The target was a nuclear receptor domain-containing protein from Sauria: EESGEKTCAVCGDRASGYHFHVMTCEGCKGFFRRTVLKGIQFTCPFTQSCPVTKAKRRQCQACRYKKCLAVGMRKDS

The starting antibody Fv, with VH and VL each numbered sequentially, was: VH: QVQLVQSGAEVKKPGASVKVSCKASGYTSDRNFINWMRQAPGQGLEWMGWILLDGRLITYADKFQGRVTFTLDTSISTAYMELSRLRSDDTAVYYCARSSVKYYALDYWGQGTLVTVSS VL: DVVMTQSPLSLPVTLGQPASISCRSSQSVLNSDGRTYLHWYLQKPGQSPQLLIYLASKRASGVPDRFSGSGSGTDFTLKISRVEAEDVGVYYCMQSLQTPDTFGQGTKLEIK

In silico complex, binder last:
Amino acid sequence: EESGEKTCAVCGDRASGYHFHVMTCEGCKGFFRRTVLKGIQFTCPFTQSCPVTKAKRRQCQACRYKKCLAVGMRKDS
Amino acid sequence: QVQLVQSGAEVKKPGASVKVSCKASGYTSDRNFINWMRQAPGQGLEWMGWILLDGRLITYADKFQGRVTFTLDTSISTAYMELSRLRSDDTAVYYCARSSVKYYALDYWGQGTLVTVSS
Amino acid sequence: DVVMTQSPLSLPVTLGQPASISCRSSQSVLNSDGRTYLHWYLQKPGQSPQLLIYLASKRASGVPDRFSGSGSGTDFTLKISRVEAEDVGVYYCMQSLQTPDTFGQGTKLEIK
């Protein structure tokens, strides 16, 4: 489905709305919020090009966070 | 008018550690990485890893895993690379360079820091 | 690791003539986002590398239009339409799709 309002810009799952300035699912909304609120450091256990899809988004937190930033997610000031 | 300024040349003995600084001035973003590369005399470039400027993403090339540490001091806009258990084949010019989460191209480079490891 | 292979390794060129440098990757560097994470750098004698071309074909800021990049998948070319004296140095391709990021061996361009 091509509609941006229907799909999460991070993982392609069903979106719930705009969160942190980007159309995302509830899962990626929560992931981004937890990450930016805590001083967590991620390292990719693979080669930094892990697929970030509904099925695979939990396999690599580093690539998920990197994708969140790349699609424009940001915390309000 | 981004500028990356590195610390000066170092001479070390085998078994020691070296810590190279990379101070950024001009526009930088927490969506930028600082990458570290080295270049042995007469040789090509070798990527050592990167750290995102928000501190939340870090990657070490496998070859350096366990010997290299990247850190940040955001209060002075400075990234650090520390390489431990030095050996003579670590003699090289070490560079920092900036990239972004979108393009990963190394668009601004520091001037390089010569680290010489001699017995 | 993705191996980047450049040819030629030494490239003597007459001033004003075109030059062409090849870079081949051992795996595709095209990402699912449609971008090709292949970049070109020039290291002039005694200087740090500088970015010339990013994402296979885009010129970096301040880079003259005599430089162009092309290619896809695993085969890439950097072209200089008319070589000038300031173009002397070592040219590197680099992929940034998969860690470790890897560079080609370098192509030394010099004026003959």

Every structure and outcome here came from computation, and none was measured.

The VH Y104->W mutant was predicted to bind far less tightly than the parent sequence, at this point the starting design. VH Y104, in CDR-H3, had rested against target K66, whereas the tryptophan version could not be placed reliably on the target. The larger ring may have been too bulky for the space beside that lysine.

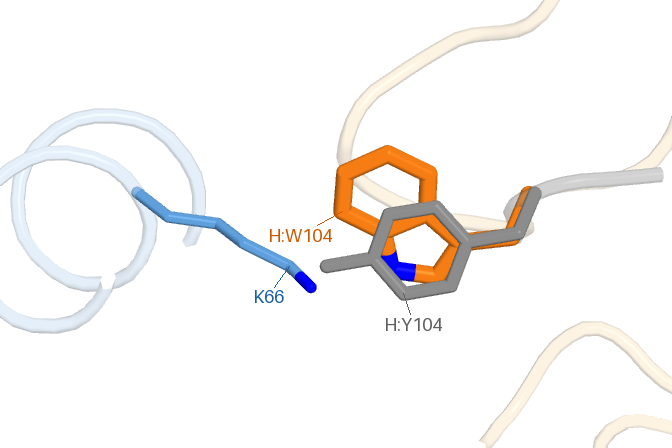
VH Y104->W beside target K66, with the old side chain in gray, the new one in orange and the target in blue. Here and below, any dashes link polar atoms that lie close in one sampled model; only those that persist from model to model count as bonds in the text.

Introducing VH R31->E/R56->G gave much looser binding in the model. VH R31 in CDR-H1 had touched target L69 and hydrogen-bonded to the backbone of target M73. VH R56 in CDR-H2 had lain against target T35, V36 and Y65, bonding to the backbone of the first two. No convincing complex remained. Neither replacement can donate side-chain hydrogen bonds as arginine does, although the two effects could not be separated.

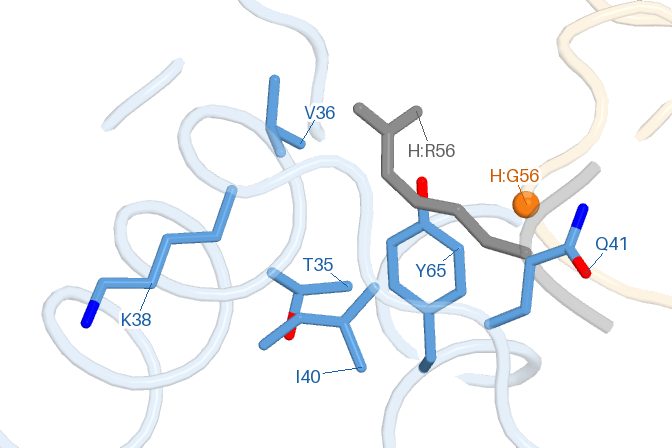
VH R56->G with target T35, V36, K38, I40, Q41 and Y65.

With VH W50->E/L57->Y in place, the modelled binder fell far short of the parent sequence. In CDR-H2, VH W50 had leaned on target Q48, while VH L57 had nestled among target F42, A62, Y65 and K66. The mutant had no dependable binding geometry. Tyrosine may have overfilled the leucine's pocket, or glutamate may have been a poor substitute for a broad aromatic surface.

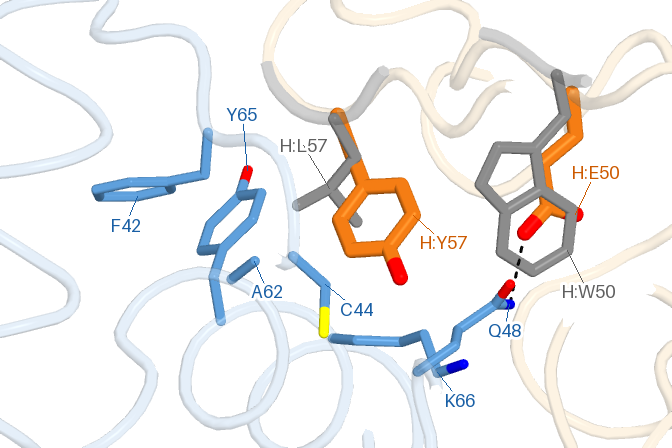
VH W50->E/L57->Y among target F42, Q48, A62, Y65 and K66.

After VH R31->S/F33->W, the computed affinity fell sharply. Both positions lay in CDR-H1, where VH R31 had reached the backbone of target M73 and VH F33 had only grazed target K66. The new arrangement was too uncertain to read. Serine was probably too short to keep the arginine's bond, and tryptophan may have crowded the target helix, but neither was tried alone.

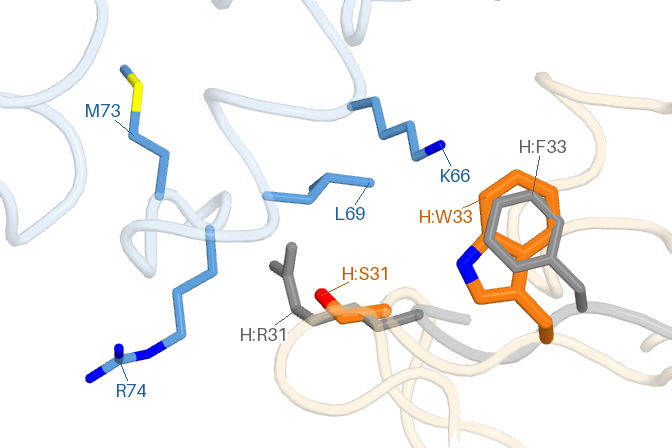
VH R31->S/F33->W near target K66, L69, M73 and R74.

The VH L52->Y/I58->L mutant was expected to bind much more weakly than the parent sequence. VH L52 had brushed target Y65 and L69. VH I58 had sat against target Q41, with its main chain hydrogen-bonded to target F42 and T43. No trustworthy placement emerged. Losing isoleucine's beta branch could have loosened this strand-like pairing, or the tyrosine could have lacked room.

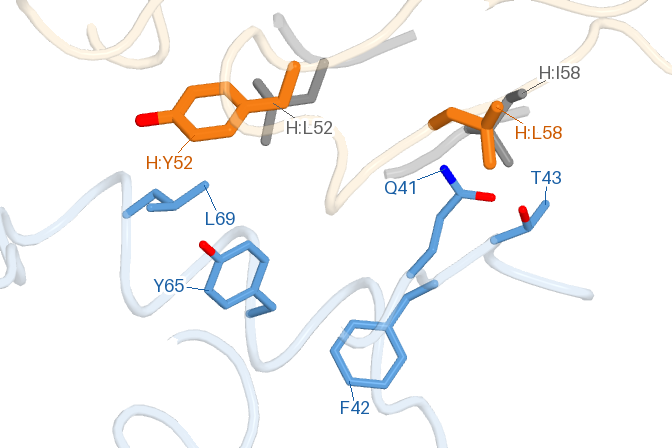
VH L52->Y/I58->L with target Q41, F42, T43, Y65 and L69.

When VH R31->N/Y104->F went in, predicted binding became far looser. The old side chains had met target L69 and M73, and target K66, respectively, but the mutant found no well-defined position. Asparagine lacks arginine's reach and charge, and phenylalanine lacks tyrosine's hydroxyl, so either change could have been responsible.

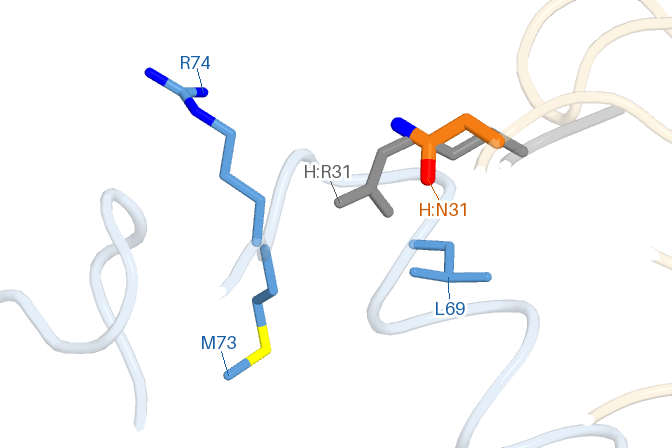
VH R31->N beside target L69, M73 and R74.

With VL S32->R/L97->V in place, the binder was predicted to outbind the parent sequence. VL S32 in CDR-L1 had made no lasting contact, but arginine reached the backbone of target S49 with a hydrogen bond and lay against target P51. In CDR-L3, the shorter VL V97 only skimmed target S49, where leucine had made firmer contact. VH Y104 also gained a hydrogen bond to target K66. The arginine looked the likelier source of the gain, and both changes were carried forward.

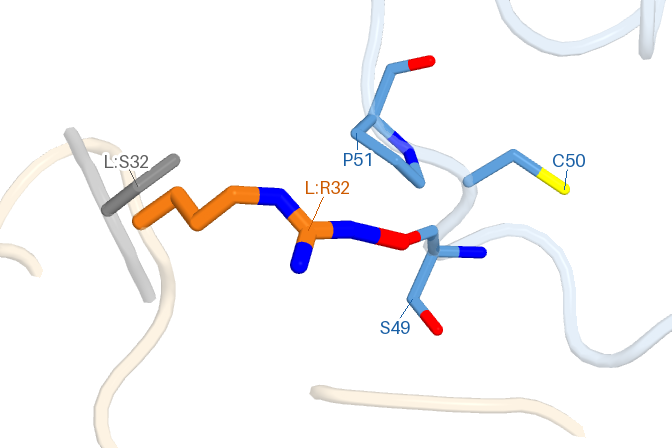
VL S32->R alongside target S49, C50 and P51.

With VH R31->W/V101->R added to this new parent sequence, the modelled affinity dropped steeply. VH R31 had still been bonded to the backbone of target M73, and VH V101 in CDR-H3 had covered target L69 and A70. The mutant gave no reliable complex. A long, charged arginine plausibly suited that small hydrophobic patch poorly, and a rigid tryptophan may have missed the backbone bond.

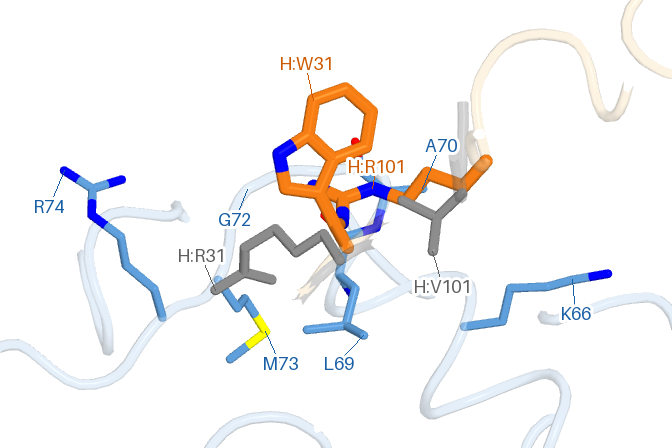
VH R31->W/V101->R near target K66, L69, A70 and M73.

The VH K102->G/VL T99->N mutant was expected to bind about as well as the parent sequence. Glycine gave up the contact between VH K102 and target A70. VL N99 kept the main-chain pairing with target T47 and touched target T47 and Q48, but lacked threonine's side-chain bond to that backbone. The hydrogen bond from VH Y104 to target K66 also disappeared. These losses were apparently minor or offset by the new packing, and the changes were not kept.

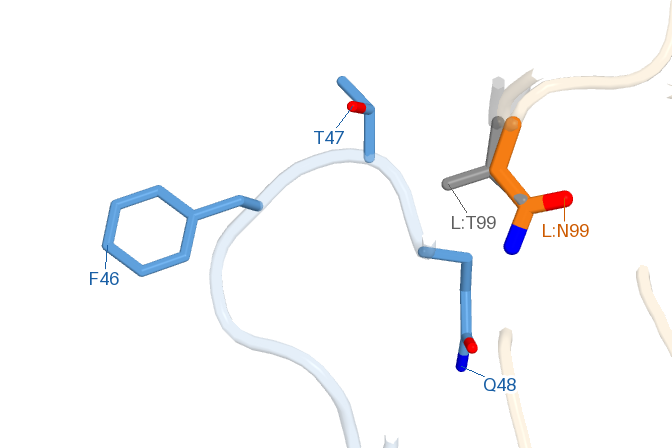
VL T99->N with target F46, T47 and Q48.

Introducing VH Y104->E gave tighter predicted binding. Where tyrosine had touched and hydrogen-bonded to target K66, glutamate formed a salt bridge, suggesting that this lysine was better served by an opposite charge than by a ring. Elsewhere, VH L52 settled against target L69, VL T99 shifted its packing from target Q48 to T47, and VH T59 lost a hydrogen bond to target Q48. This mutant became the parent sequence.

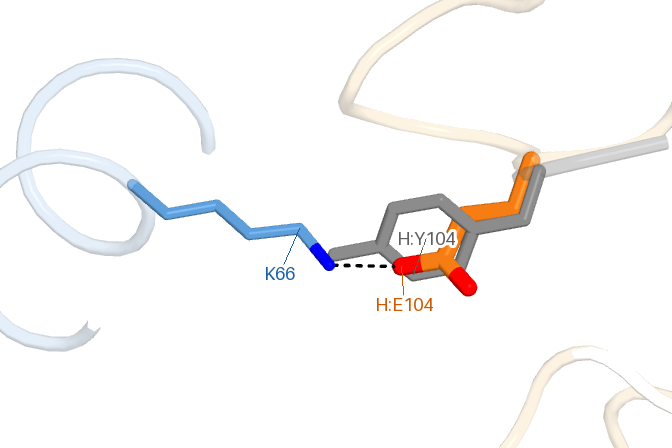
VH Y104->E beside target K66.

Carrying VH R31->I/I58->Q, the modelled binder badly underperformed the parent sequence. VH R31 had bonded to target M73 and VH I58 had run alongside target Q41 to T43, but the mutant could not be docked with any certainty. Isoleucine has no side-chain donor to replace arginine's, and glutamine may have supported the CDR-H2 backbone pairing less well. Their separate shares stayed unknown.

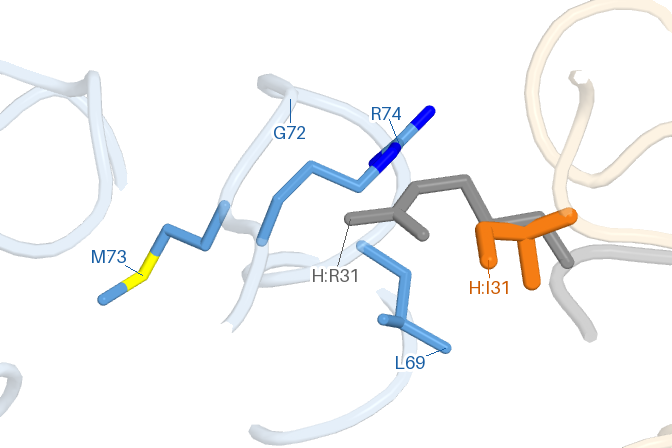
VH R31->I near target L69, G72, M73 and R74.

With VH E104->S/VL R32->S introduced, the computed affinity fell. Neither serine held a steady contact, so the salt bridge to target K66 went, along with the hold on target S49 and P51. VH T59 and VL T99 regained their contacts with target Q48, which evidently did not make up the difference.

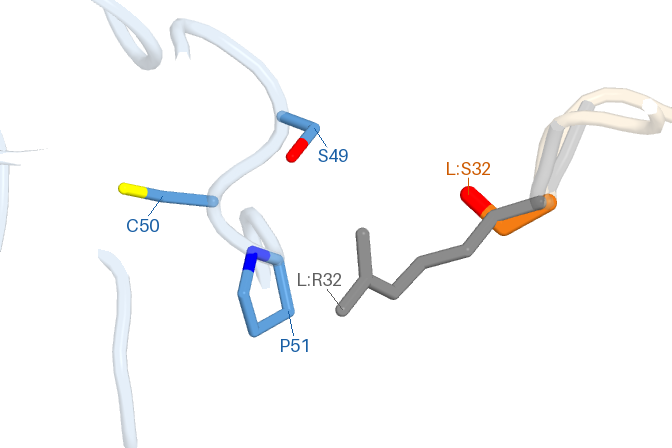
VL R32->S with target S49, C50 and P51.

The single mutant VL R32->S was predicted to bind less tightly than the parent sequence. Again the bond to the backbone of target S49 and the contact with target P51 vanished, while the contacts with target Q48 returned. Because VH E104 and VL V97 stayed in place, this isolated the arginine and supported its part in the earlier gain. VL R32 was retained.

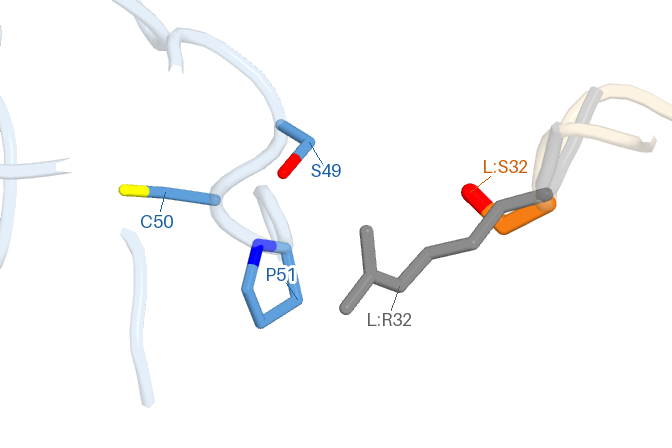
VL R32->S next to the target loop residues S49, C50 and P51.

When VL R35->Y went in, predicted binding held about steady. Neither arginine nor tyrosine at this CDR-L1 position engaged the target consistently. Although close to VL R32 in sequence, the site seemed to lie outside the interface, and the change was not adopted.

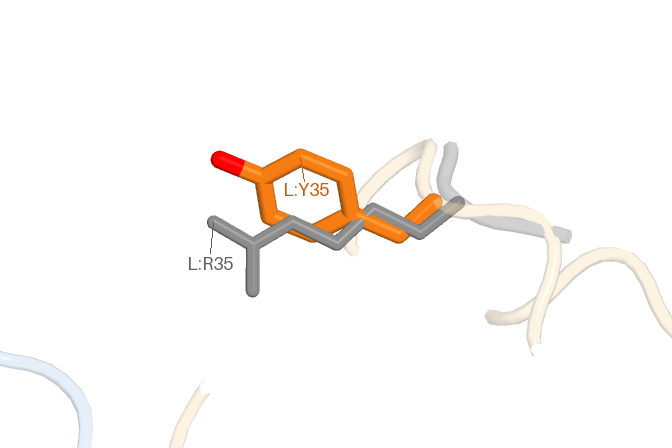
VL R35->Y, with no target residue close enough to draw.

With VH G55->L/VL R32->F in place, the binder trailed the parent sequence by a wide margin in the predictions. The backbone of VH G55 in CDR-H2 had hydrogen-bonded to target Q41, and VL R32 had held target S49 and P51. No credible bound arrangement was found. Phenylalanine could not supply the arginine's hydrogen bond, and leucine may have strained a turn that relied on glycine.

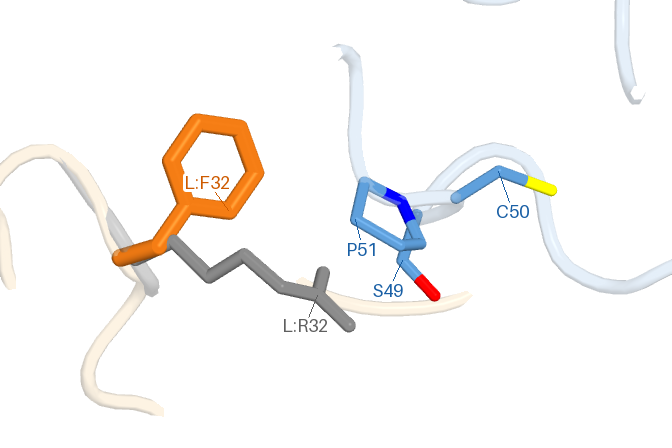
VL R32->F laid onto the parent sequence's pose, beside target S49, C50 and P51.

After VH G55->I/VL R32->S, the expected affinity plunged. The same contacts with target Q41, S49 and P51 were at stake, and again the complex was poorly defined. VL R32->S alone had caused a smaller loss and left a readable interface, so the extra damage pointed to VH G55->I. A branched side chain probably disturbed the backbone shape there or ran out of space.

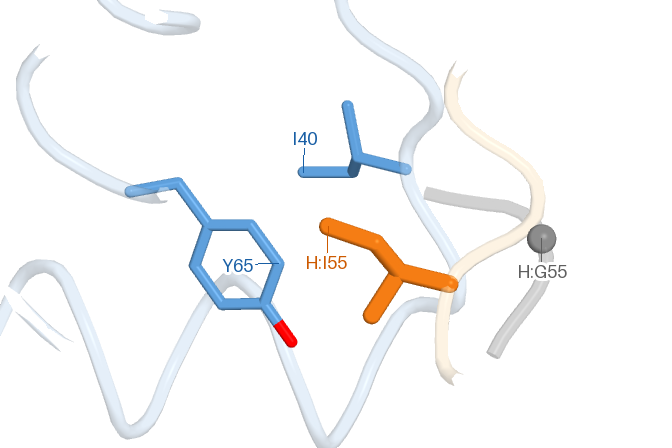
VH G55->I laid onto the parent sequence's pose, near target I40 and Y65.

The VH R56->E mutant was predicted to bind far less tightly than the parent sequence. The arginine had bonded to the backbone of target T35 and V36, rested on those residues and target Y65, and paired its main chain with target F42. This change alone left no reliable placement. Backbone carbonyls near the end of a helix welcome a positive hydrogen-bond donor and would probably repel a carboxylate.

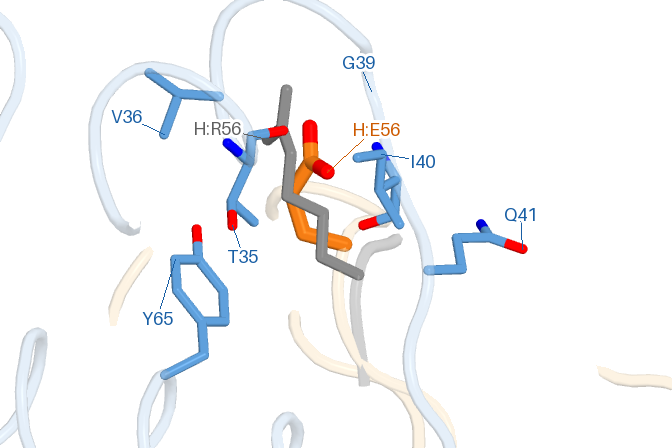
VH R56->E among target T35, V36, G39, I40, Q41 and Y65.

Introducing VH V101->Y gave much looser computed binding. Valine had fitted against target K66, L69 and A70. Tyrosine kept the latter two and added a hydrogen bond to the backbone of target L69, while VH T59 and VL T99 recovered their contacts with target Q48. The contacts did not readily explain so large a loss, though the bigger ring may have upset the fit around target K66.

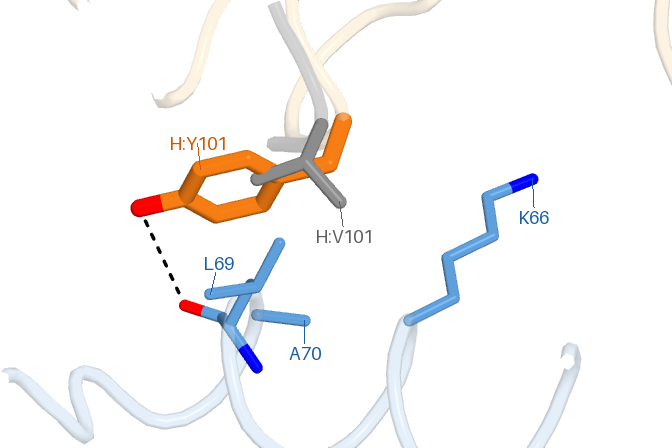
VH V101->Y with target K66, L69 and A70.

The best design overall combined VH Y104->E with VL S32->R/L97->V. It was predicted to bind far better than the starting design, with moderate confidence in its modelled interface. Its sequence was: VH: QVQLVQSGAEVKKPGASVKVSCKASGYTSDRNFINWMRQAPGQGLEWMGWILLDGRLITYADKFQGRVTFTLDTSISTAYMELSRLRSDDTAVYYCARSSVKYEALDYWGQGTLVTVSS VL: DVVMTQSPLSLPVTLGQPASISCRSSQSVLNRDGRTYLHWYLQKPGQSPQLLIYLASKRASGVPDRFSGSGSGTDFTLKISRVEAEDVGVYYCMQSVQTPDTFGQGTKLEIK

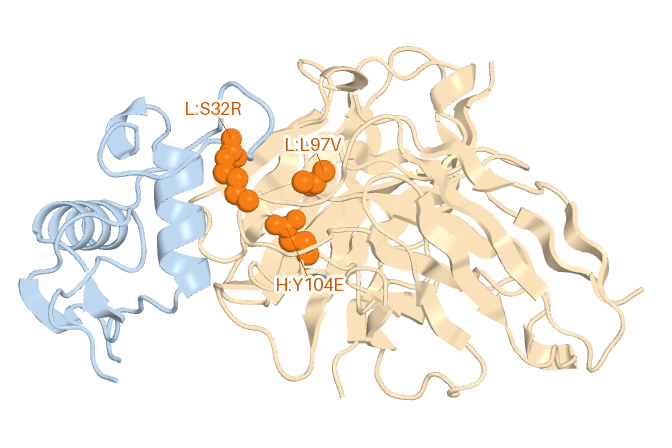
The whole final complex, with the target in pale blue, the binder in pale orange and the side chains that differ from the start as orange spheres.

The predictions favored a binder built around CDR-H2, with its backbone paired along target Q41 to T43. That meant glycine at VH 55, a long positive donor at VH 56 for the backbone of target T35 and V36, and leucine at VH 57 among target F42, A62, Y65 and K66. VH W50, L52 and I58 supplied further packing, while VH D54 bonded to target Y65 and VH R31 to the backbone of target M73. VH R31, W50, L52, L57 and I58 were only changed alongside other residues, so the case for each was less direct.

Around that core, the predictions favored a compact hydrophobic residue at VH 101 against target L69 and A70, an acidic residue at VH 104 facing target K66, and arginine at VL 32 reaching target S49 and P51. VL 35, VL 99 and VH 102 tolerated the changes tried. They disfavored a negative charge at VH 56, shortening VL 32 to serine, and extra bulk at VH 55, 101 or 104, even where the larger residue brought a new hydrogen bond.